Designing an antibody Fv against a Xylariaceae thioesterase domain-containing protein

Target sequence: MHGGCISTVFDICTTFPLQMISRPGFWQYGGVSRTLNVTYLRPVRVGTTVDIECEVVHAGQRLSSLRGVMRAATTDGTEGPVLAICEHNKANTDPPAPKL

Starting Fv, numbered sequentially along its heavy (H:) and light (L:) chains: VH: EVQLVESGAEVKKPGASVKVSCKASGYDFIYYIMHWVRQAPGQRLEWMGWILAKIDQTKYSQKFQDRVTITRDTSASTAYMELSSLRSEDTAIYYCARNRKPDPHRASMYTIGAFDYWGQGTLVTVSS VL: QSALTQPASVSGSPGQSITISCTGTSSDVRKYKYVSWFQQHPGKAPKLMLYDDSKRSSGVSSRFSGSKSGNTASLTISGLQAEDEADYYCSSGASSYRVVFGGGTKLTVL

In silico complex, binder last:
Amino acid sequence: MHGGCISTVFDICTTFPLQMISRPGFWQYGGVSRTLNVTYLRPVRVGTTVDIECEVVHAGQRLSSLRGVMRAATTDGTEGPVLAICEHNKANTDPPAPKL
Amino acid sequence: EVQLVESGAEVKKPGASVKVSCKASGYDFIYYIMHWVRQAPGQRLEWMGWILAKIDQTKYSQKFQDRVTITRDTSASTAYMELSSLRSEDTAIYYCARNRKPDPHRASMYTIGAFDYWGQGTLVTVSS
Amino acid sequence: QSALTQPASVSGSPGQSITISCTGTSSDVRKYKYVSWFQQHPGKAPKLMLYDDSKRSSGVSSRFSGSKSGNTASLTISGLQAEDEADYYCSSGASSYRVVFGGGTKLTVL
């Protein structure tokens, strides 16, 4: 699997937990990426089933930090080897609050 | 006060489809994941799928993915679950249920499955 | 292969404590699959009792507590009362943002 494909998967998957916590006035529009850093640890071959664990590490008013881990899926319920990791930082694009 | 109000009971023949609605009020509908869960008489709860209305994203149980479609109407604050190719074993009460919003420091793929408000349930009977 | 395993039934007398287990098939030692607990009386929708393994939902008595060790979550009801007689279900997030329920436990108060 091409490295750009892995990065796109991480971009989408690490953003979803941020969508889970969004609300009016708090990451309402999902923000934009400032950095997307992927570390490729093992080859991911076409047809490999993977598990991706994604989380919000921190979400402030202006900045968020997201993390992802990609592992090979297993059929026995055990945790497979880590294939890649991601650190994803976003900037909030919500409009500023109206002044009183 | 959060309320989830489902459509009325339905009687269907095998092979038909059913579409159950769930109208939400008392909160901002599009920011919460809405689940569909069924329970056949005397049986366990079965998770069917969910929708996040804001981004129109769904996830389905592997058991139902070929027959279930979950949709929404954001202007009506309403979620829908459609189950096709009905069989007698699809006779059940169908619930909508809202996912509690996760704490920001715990939001991950694992913070799903806490259903803080439930609809009253819709009985679907499939008989010939 | 979803698997949250609960005992089919448990029983206790008024005033006693009882524990209902919920065991997953995951061997992952991290506690990333948070468990929720639901109470269901006959003819009614389920009610959320606990989430995030041990946090009580609004309005839930402190007699209900939760814990998790390894792959097993536990719901403990202290000071058992007649109205606690119900079915109890656990749920957890599964891979790919899916959800799984346990098979349910019927609690009888003798």

All structures and binding outcomes here are computed, not measured.

1. Problem: What would you expect from H:Y31K + H:P104N? Solution: Expect much weaker predicted binding. In the parent, H:Tyr31 of CDR-H1 rests against the target's Ser22, Arg23 and Pro24 (target residues carry no prefix), while H:Pro104 of CDR-H3 grazes Ile21 and Val56. The variant cannot be placed reliably. Lysine may be unwelcome beside positive Arg23, and losing proline may loosen the loop.

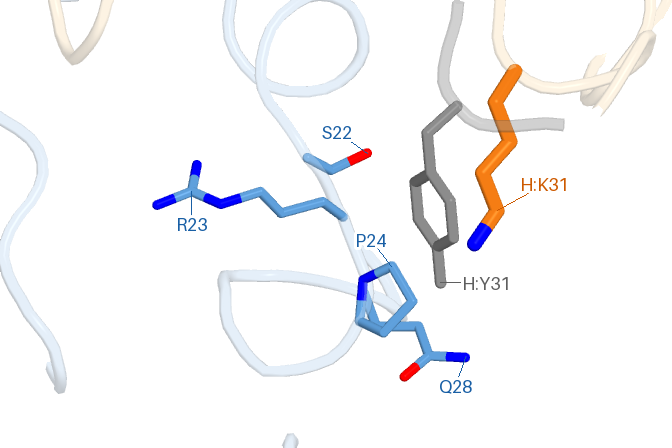
H:Y31K near Ser22, Arg23, Pro24 and Gln28, with the old side chain gray, the new one orange and target residues blue. Here and below, any dashes link polar atoms that lie close in one sampled model; the description keeps to bonds found in a majority of the models.

2. Problem: How would H:S108L + L:R30N change engagement with the target? Solution: It weakens predicted engagement. H:Ser108 sits against Glu55, which leucine only brushes. In CDR-L1, L:Arg30 forms salt bridges with Glu53 and Glu79, while neutral asparagine holds no lasting contact. The binder shifts and CDR-H3 loses packing at Pro17 and Glu53, so either lost charge pairing or added bulk could be responsible.

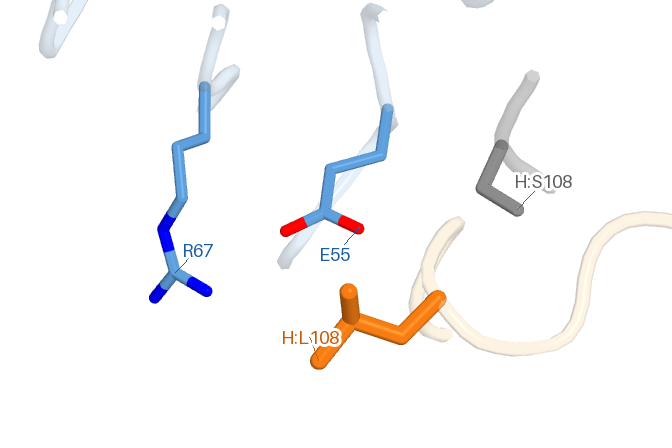
H:S108L near Glu55 and Arg67, with the old binder overlaid on the new pose.

3. Problem: Is H:P104D + H:A107F a better binder than the parent? Solution: No, it is predicted to be poorer. Aspartate gives up proline's light contacts. H:Phe107 keeps alanine's backbone hydrogen bond with Val56 but trades packing there for Met20. H:Arg106 gains a salt bridge to Glu55, yet H:Lys101 loses Ile21 and H:Pro102 loses Met20, suggesting that the loop settles less favorably.

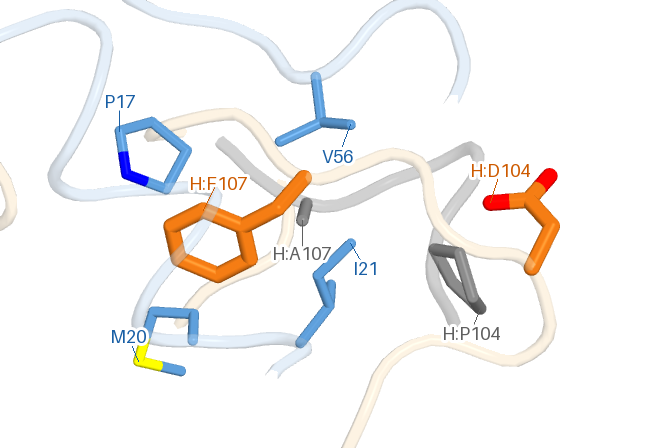
H:A107F and H:P104D with Pro17, Met20, Ile21 and Val56.

4. Problem: Is H:M109S + L:S95T a gain, a loss or neutral? Solution: A predicted gain, and it becomes the parent. H:Ser109 gives up methionine's packing against Glu53, keeps the backbone pairing with Cys54 and adds a side-chain hydrogen bond to that backbone. In CDR-L3, L:Thr95 packs against and hydrogen-bonds to Asp51, which serine only skimmed. L:Tyr97 also gains a bond to the Cys13 backbone. Small hydroxyl groups seem to suit this target strand.

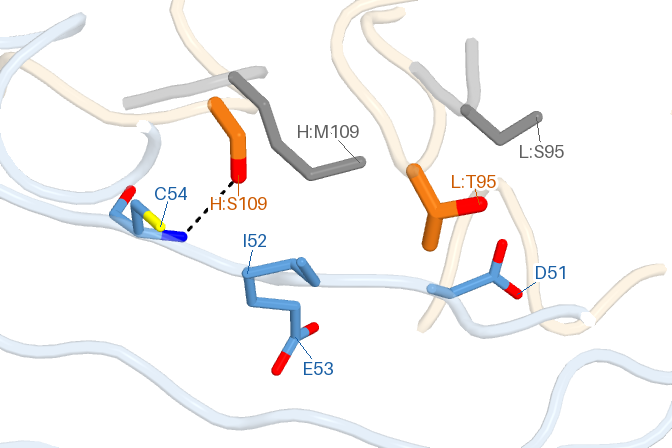
H:M109S and L:S95T beside Asp51, Ile52, Glu53 and Cys54.

5. Problem: What should we expect from L:S27N + L:Y97V? Solution: Much weaker binding, by prediction. L:Asn27 firms up a faint contact with Thr78, but L:Val97 loses tyrosine's hold on Cys13, Phe16 and Pro17. H:Ala107 also lets go of Pro17 and Val56. Valine is probably too short to reach the target helix.

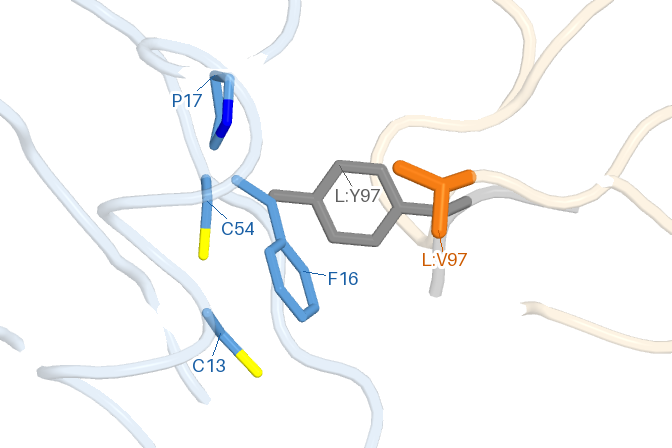
L:Y97V with Cys13, Phe16, Pro17 and Cys54.

6. Problem: How does H:Y31F + L:Y97F affect engagement? Solution: The model shows it strengthening, so both substitutions carry forward. Each removes a hydroxyl and keeps the ring. H:Phe31 retains Ser22, Arg23 and Pro24 and adds Gln28. L:Phe97 forfeits the hydrogen bond to Cys13 but nestles among Cys13, Phe16, Pro17, Met20 and Cys54. That nonpolar patch plausibly prefers a plain ring, though neither substitution is tested alone.

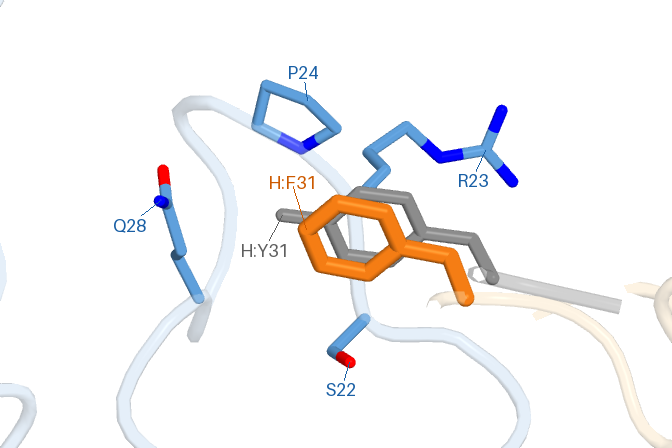
H:Y31F against Ser22, Arg23, Pro24 and Gln28.

7. Problem: Does H:F31L + L:S96P improve on the parent? Solution: No, its predicted binding is poorer. H:Leu31 keeps Arg23 and Pro24 but loses Ser22 and Gln28. L:Ser96 hydrogen-bonds to the Ile52 backbone, whereas proline, with neither an amide hydrogen nor a hydroxyl, merely grazes it. Neighboring L:Thr95 loses its bond to Asp51, so the strand pairing may be fraying.

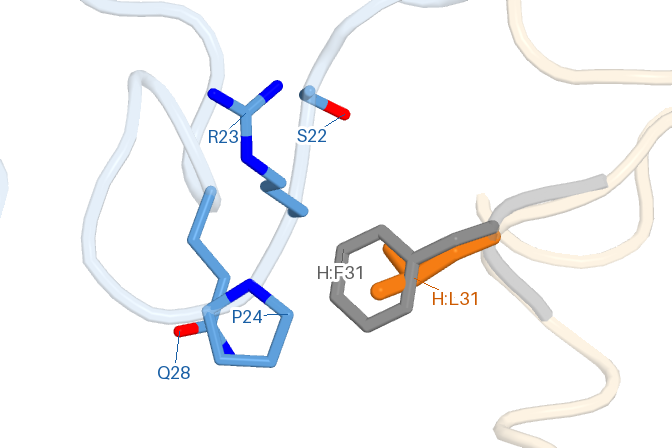
H:F31L beside Ser22, Arg23, Pro24 and Gln28.

8. Problem: Gain, loss or neutral for H:S109K + L:S26N? Solution: A large predicted loss. H:Ser109 bonds to the Cys54 backbone and L:Ser26 to that of Gly77, but neither replacement keeps a steady contact. The binder moves, and CDR-H3 gives up contacts with Glu53 and Glu55 while picking up Arg23. These close backbone approaches may leave little room for the larger polar side chains.

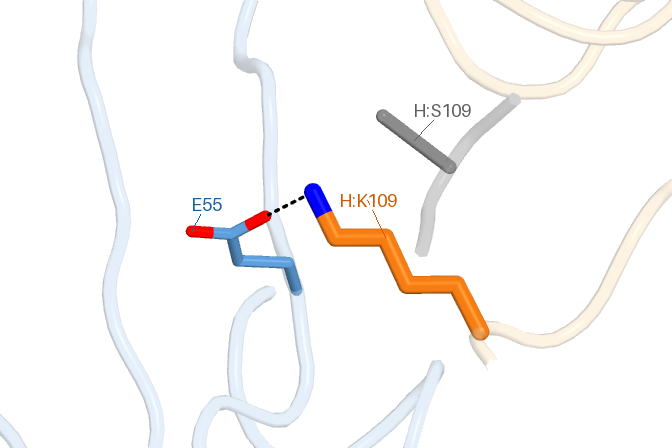
H:S109K near Glu55, with the old binder superimposed on the new pose.

9. Problem: What would you expect from H:F31L + H:S108N? Solution: Expect far weaker predicted binding. The ring against the Ser22 loop and the serine against Glu55 are both replaced, and no trustworthy pose emerges to explain the drop. H:Leu31 also appears in variant 7, which falls less, but the partner substitutions differ.

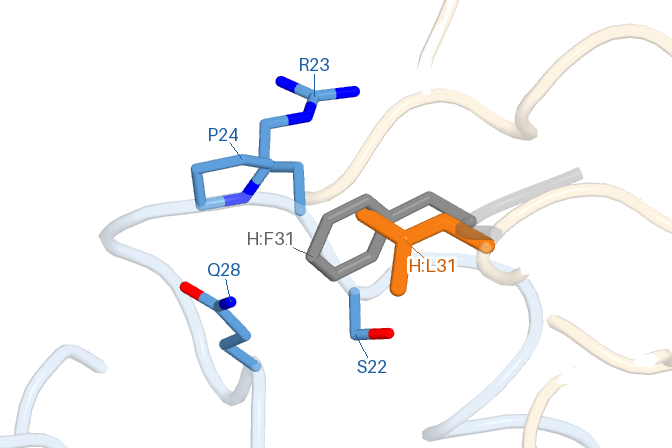
H:F31L with Ser22, Arg23, Pro24 and Gln28.

10. Problem: How would H:G113A + L:S96N change engagement? Solution: It strengthens predicted engagement, giving a new parent. L:Asn96 preserves serine's bonds to Ile52 and adds hydrogen bonds to Asp51 and the Val50 backbone. An amide both donates and accepts, which probably suits this strand edge. Neither glycine nor alanine at H:113 holds the target, but neighboring H:Ile112 now meets Met20, so an indirect contribution is possible.

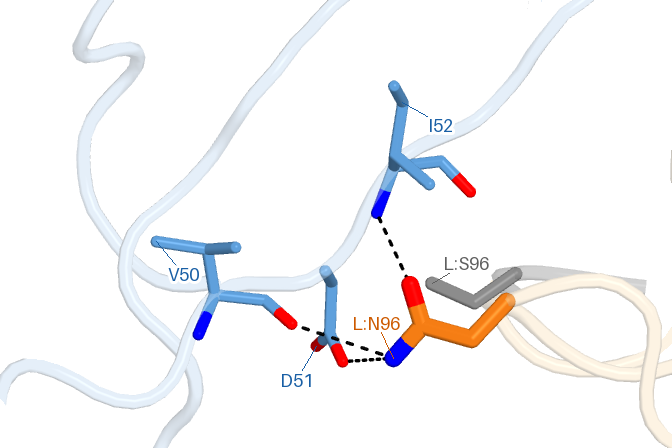
L:S96N alongside Val50, Asp51 and Ile52.

11. Problem: Is H:A107V + H:F115M the better binder? Solution: No, it is predicted to be on par, and the parent stays. H:Val107 keeps alanine's contacts with Val56 and adds Pro17, Met20 and Ile21, while H:Lys101 loses its packing against Ile21, perhaps offsetting this. H:115 has no stable target contact either way.

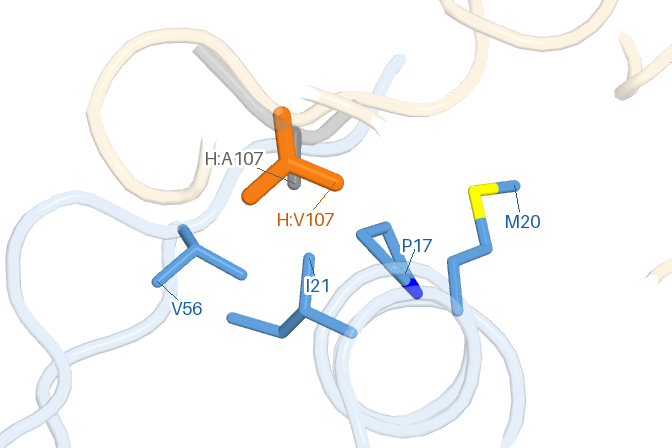
H:A107V among Pro17, Met20, Ile21 and Val56.

12. Problem: How would you label H:K59T + H:K101R: gain, loss or neutral? Solution: Neutral in the model, so neither is kept. H:59 in CDR-H2 makes no lasting contact before or after. H:Lys101 bonds to the backbone of Met20 and Ser22, and arginine to that of Ile21 and Ser22, though close to like-charged Arg23. Either donor seems able to cap the end of the helix.

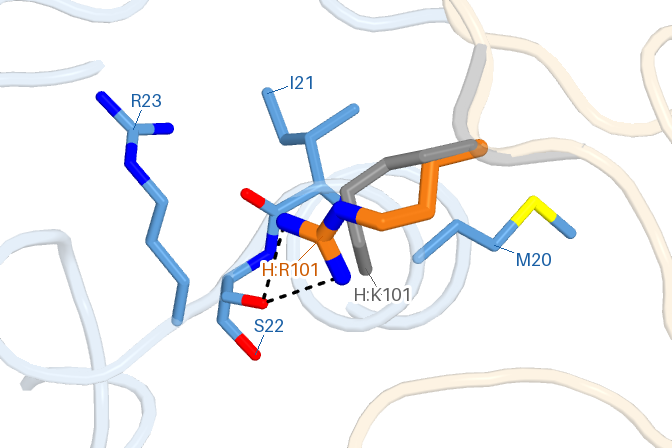
H:K101R by Met20, Ile21, Ser22 and Arg23.

13. Problem: What should we expect from H:F31R + H:S109P? Solution: Predicted binding falls sharply. The parent's ring packing around Arg23 and its hydrogen bonds to Cys54 give way to a complex too uncertain to read. Arginine may repel Arg23, and proline cannot donate a backbone hydrogen bond, so either could be at fault.

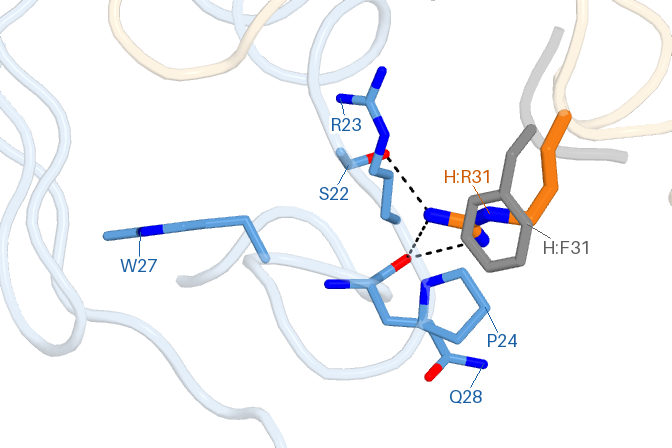
H:F31R near Ser22, Arg23, Pro24, Trp27 and Gln28.

14. Problem: What does H:S108V + H:Y110K do to engagement? Solution: It greatly weakens modelled engagement. H:Val108 leaves Glu55 and only skims Pro17 and Met20. H:Tyr110 lies against Glu53 and hydrogen-bonds to it, but lysine finds no steady partner. Opposite charge apparently does not guarantee a salt bridge.

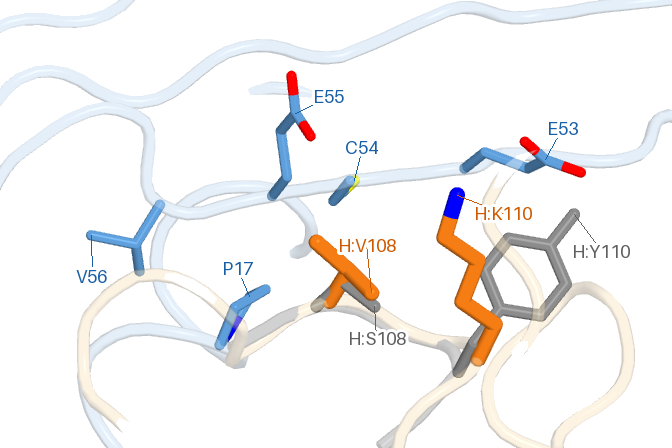
H:S108V and H:Y110K with Pro17, Glu53, Cys54, Glu55 and Val56.

15. Problem: Does H:S108V + L:N96R bind better than the parent? Solution: No, it is predicted to be much poorer. This time valine keeps serine's contact with Glu55. L:Arg96, however, loses asparagine's hydrogen bonds to Val50, Asp51 and Ile52, and H:Tyr110 loses its bond to Glu53. Arginine may be too long here, although valine is shared with variant 14 and could contribute.

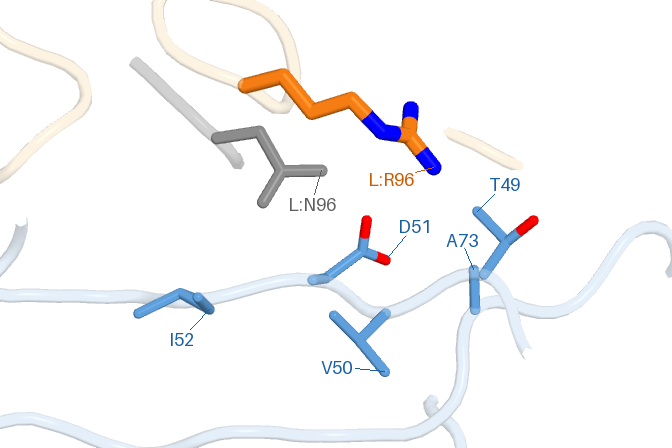
L:N96R near Thr49, Val50, Asp51, Ile52 and Ala73.

16. Problem: Is H:S108G + L:D28L a gain, a loss or neutral? Solution: A predicted loss. Glycine reduces serine's packing against Glu55 to a glancing contact, and H:Ser109 loses packing against Cys54. L:Leu28 removes aspartate's like-charge pairing with Glu79, but also its packing there. L:Arg30 regains a salt bridge to Glu53, yet the lost packing, or a floppier loop, may matter more.

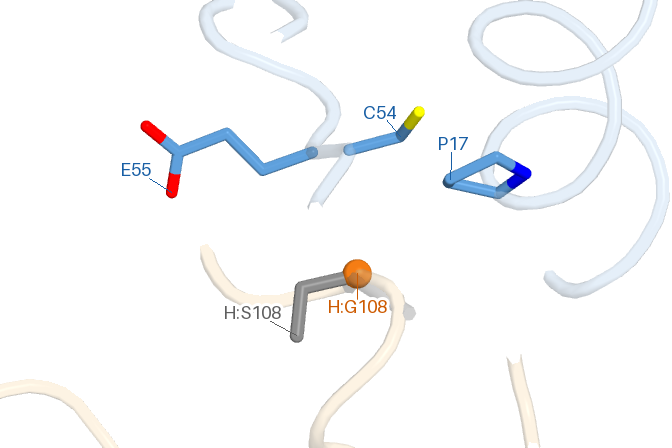
H:S108G near Pro17, Cys54 and Glu55.

The best design overall is variant 10, which carries H:Y31F + H:M109S + H:G113A + L:S95T + L:S96N + L:Y97F. It has a confidently modelled interface and is predicted to bind far better than the starting Fv.

Final sequence: VH: EVQLVESGAEVKKPGASVKVSCKASGYDFIFYIMHWVRQAPGQRLEWMGWILAKIDQTKYSQKFQDRVTITRDTSASTAYMELSSLRSEDTAIYYCARNRKPDPHRASSYTIAAFDYWGQGTLVTVSS VL: QSALTQPASVSGSPGQSITISCTGTSSDVRKYKYVSWFQQHPGKAPKLMLYDDSKRSSGVSSRFSGSKSGNTASLTISGLQAEDEADYYCSSGATNFRVVFGGGTKLTVL

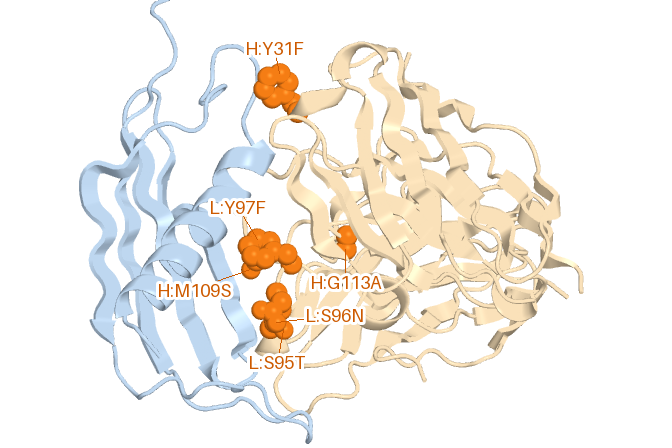
The final complex, with the target pale blue, the binder pale orange and side chains that differ from the start as orange spheres.

So what does this target want? Along its Val50 to Val56 strand, the predictions favor backbone pairing backed by compact polar side chains: L:Thr95, L:Asn96, H:Ser108 and H:Ser109, with H:Tyr110 over Glu53 and alanine or valine at H:107. They favor phenylalanine at L:97 against the nonpolar helix face and at H:31 against the Ser22 to Pro24 loop. Lysine or arginine serves at H:101. The final model also has H:Lys54 bonding to Gln19 and Ser22, and L:Arg30 and L:Lys31 pairing with Glu79 and Asp51.

The predictions disfavor positive charge at H:31, proline or long basic residues at L:96 and H:109, and giving up the rings at H:31, H:110 or L:97. Every variant replacing H:Ser108 or H:Pro104 also fares worse. Because substitutions always come in pairs, each preference for a single position remains an inference.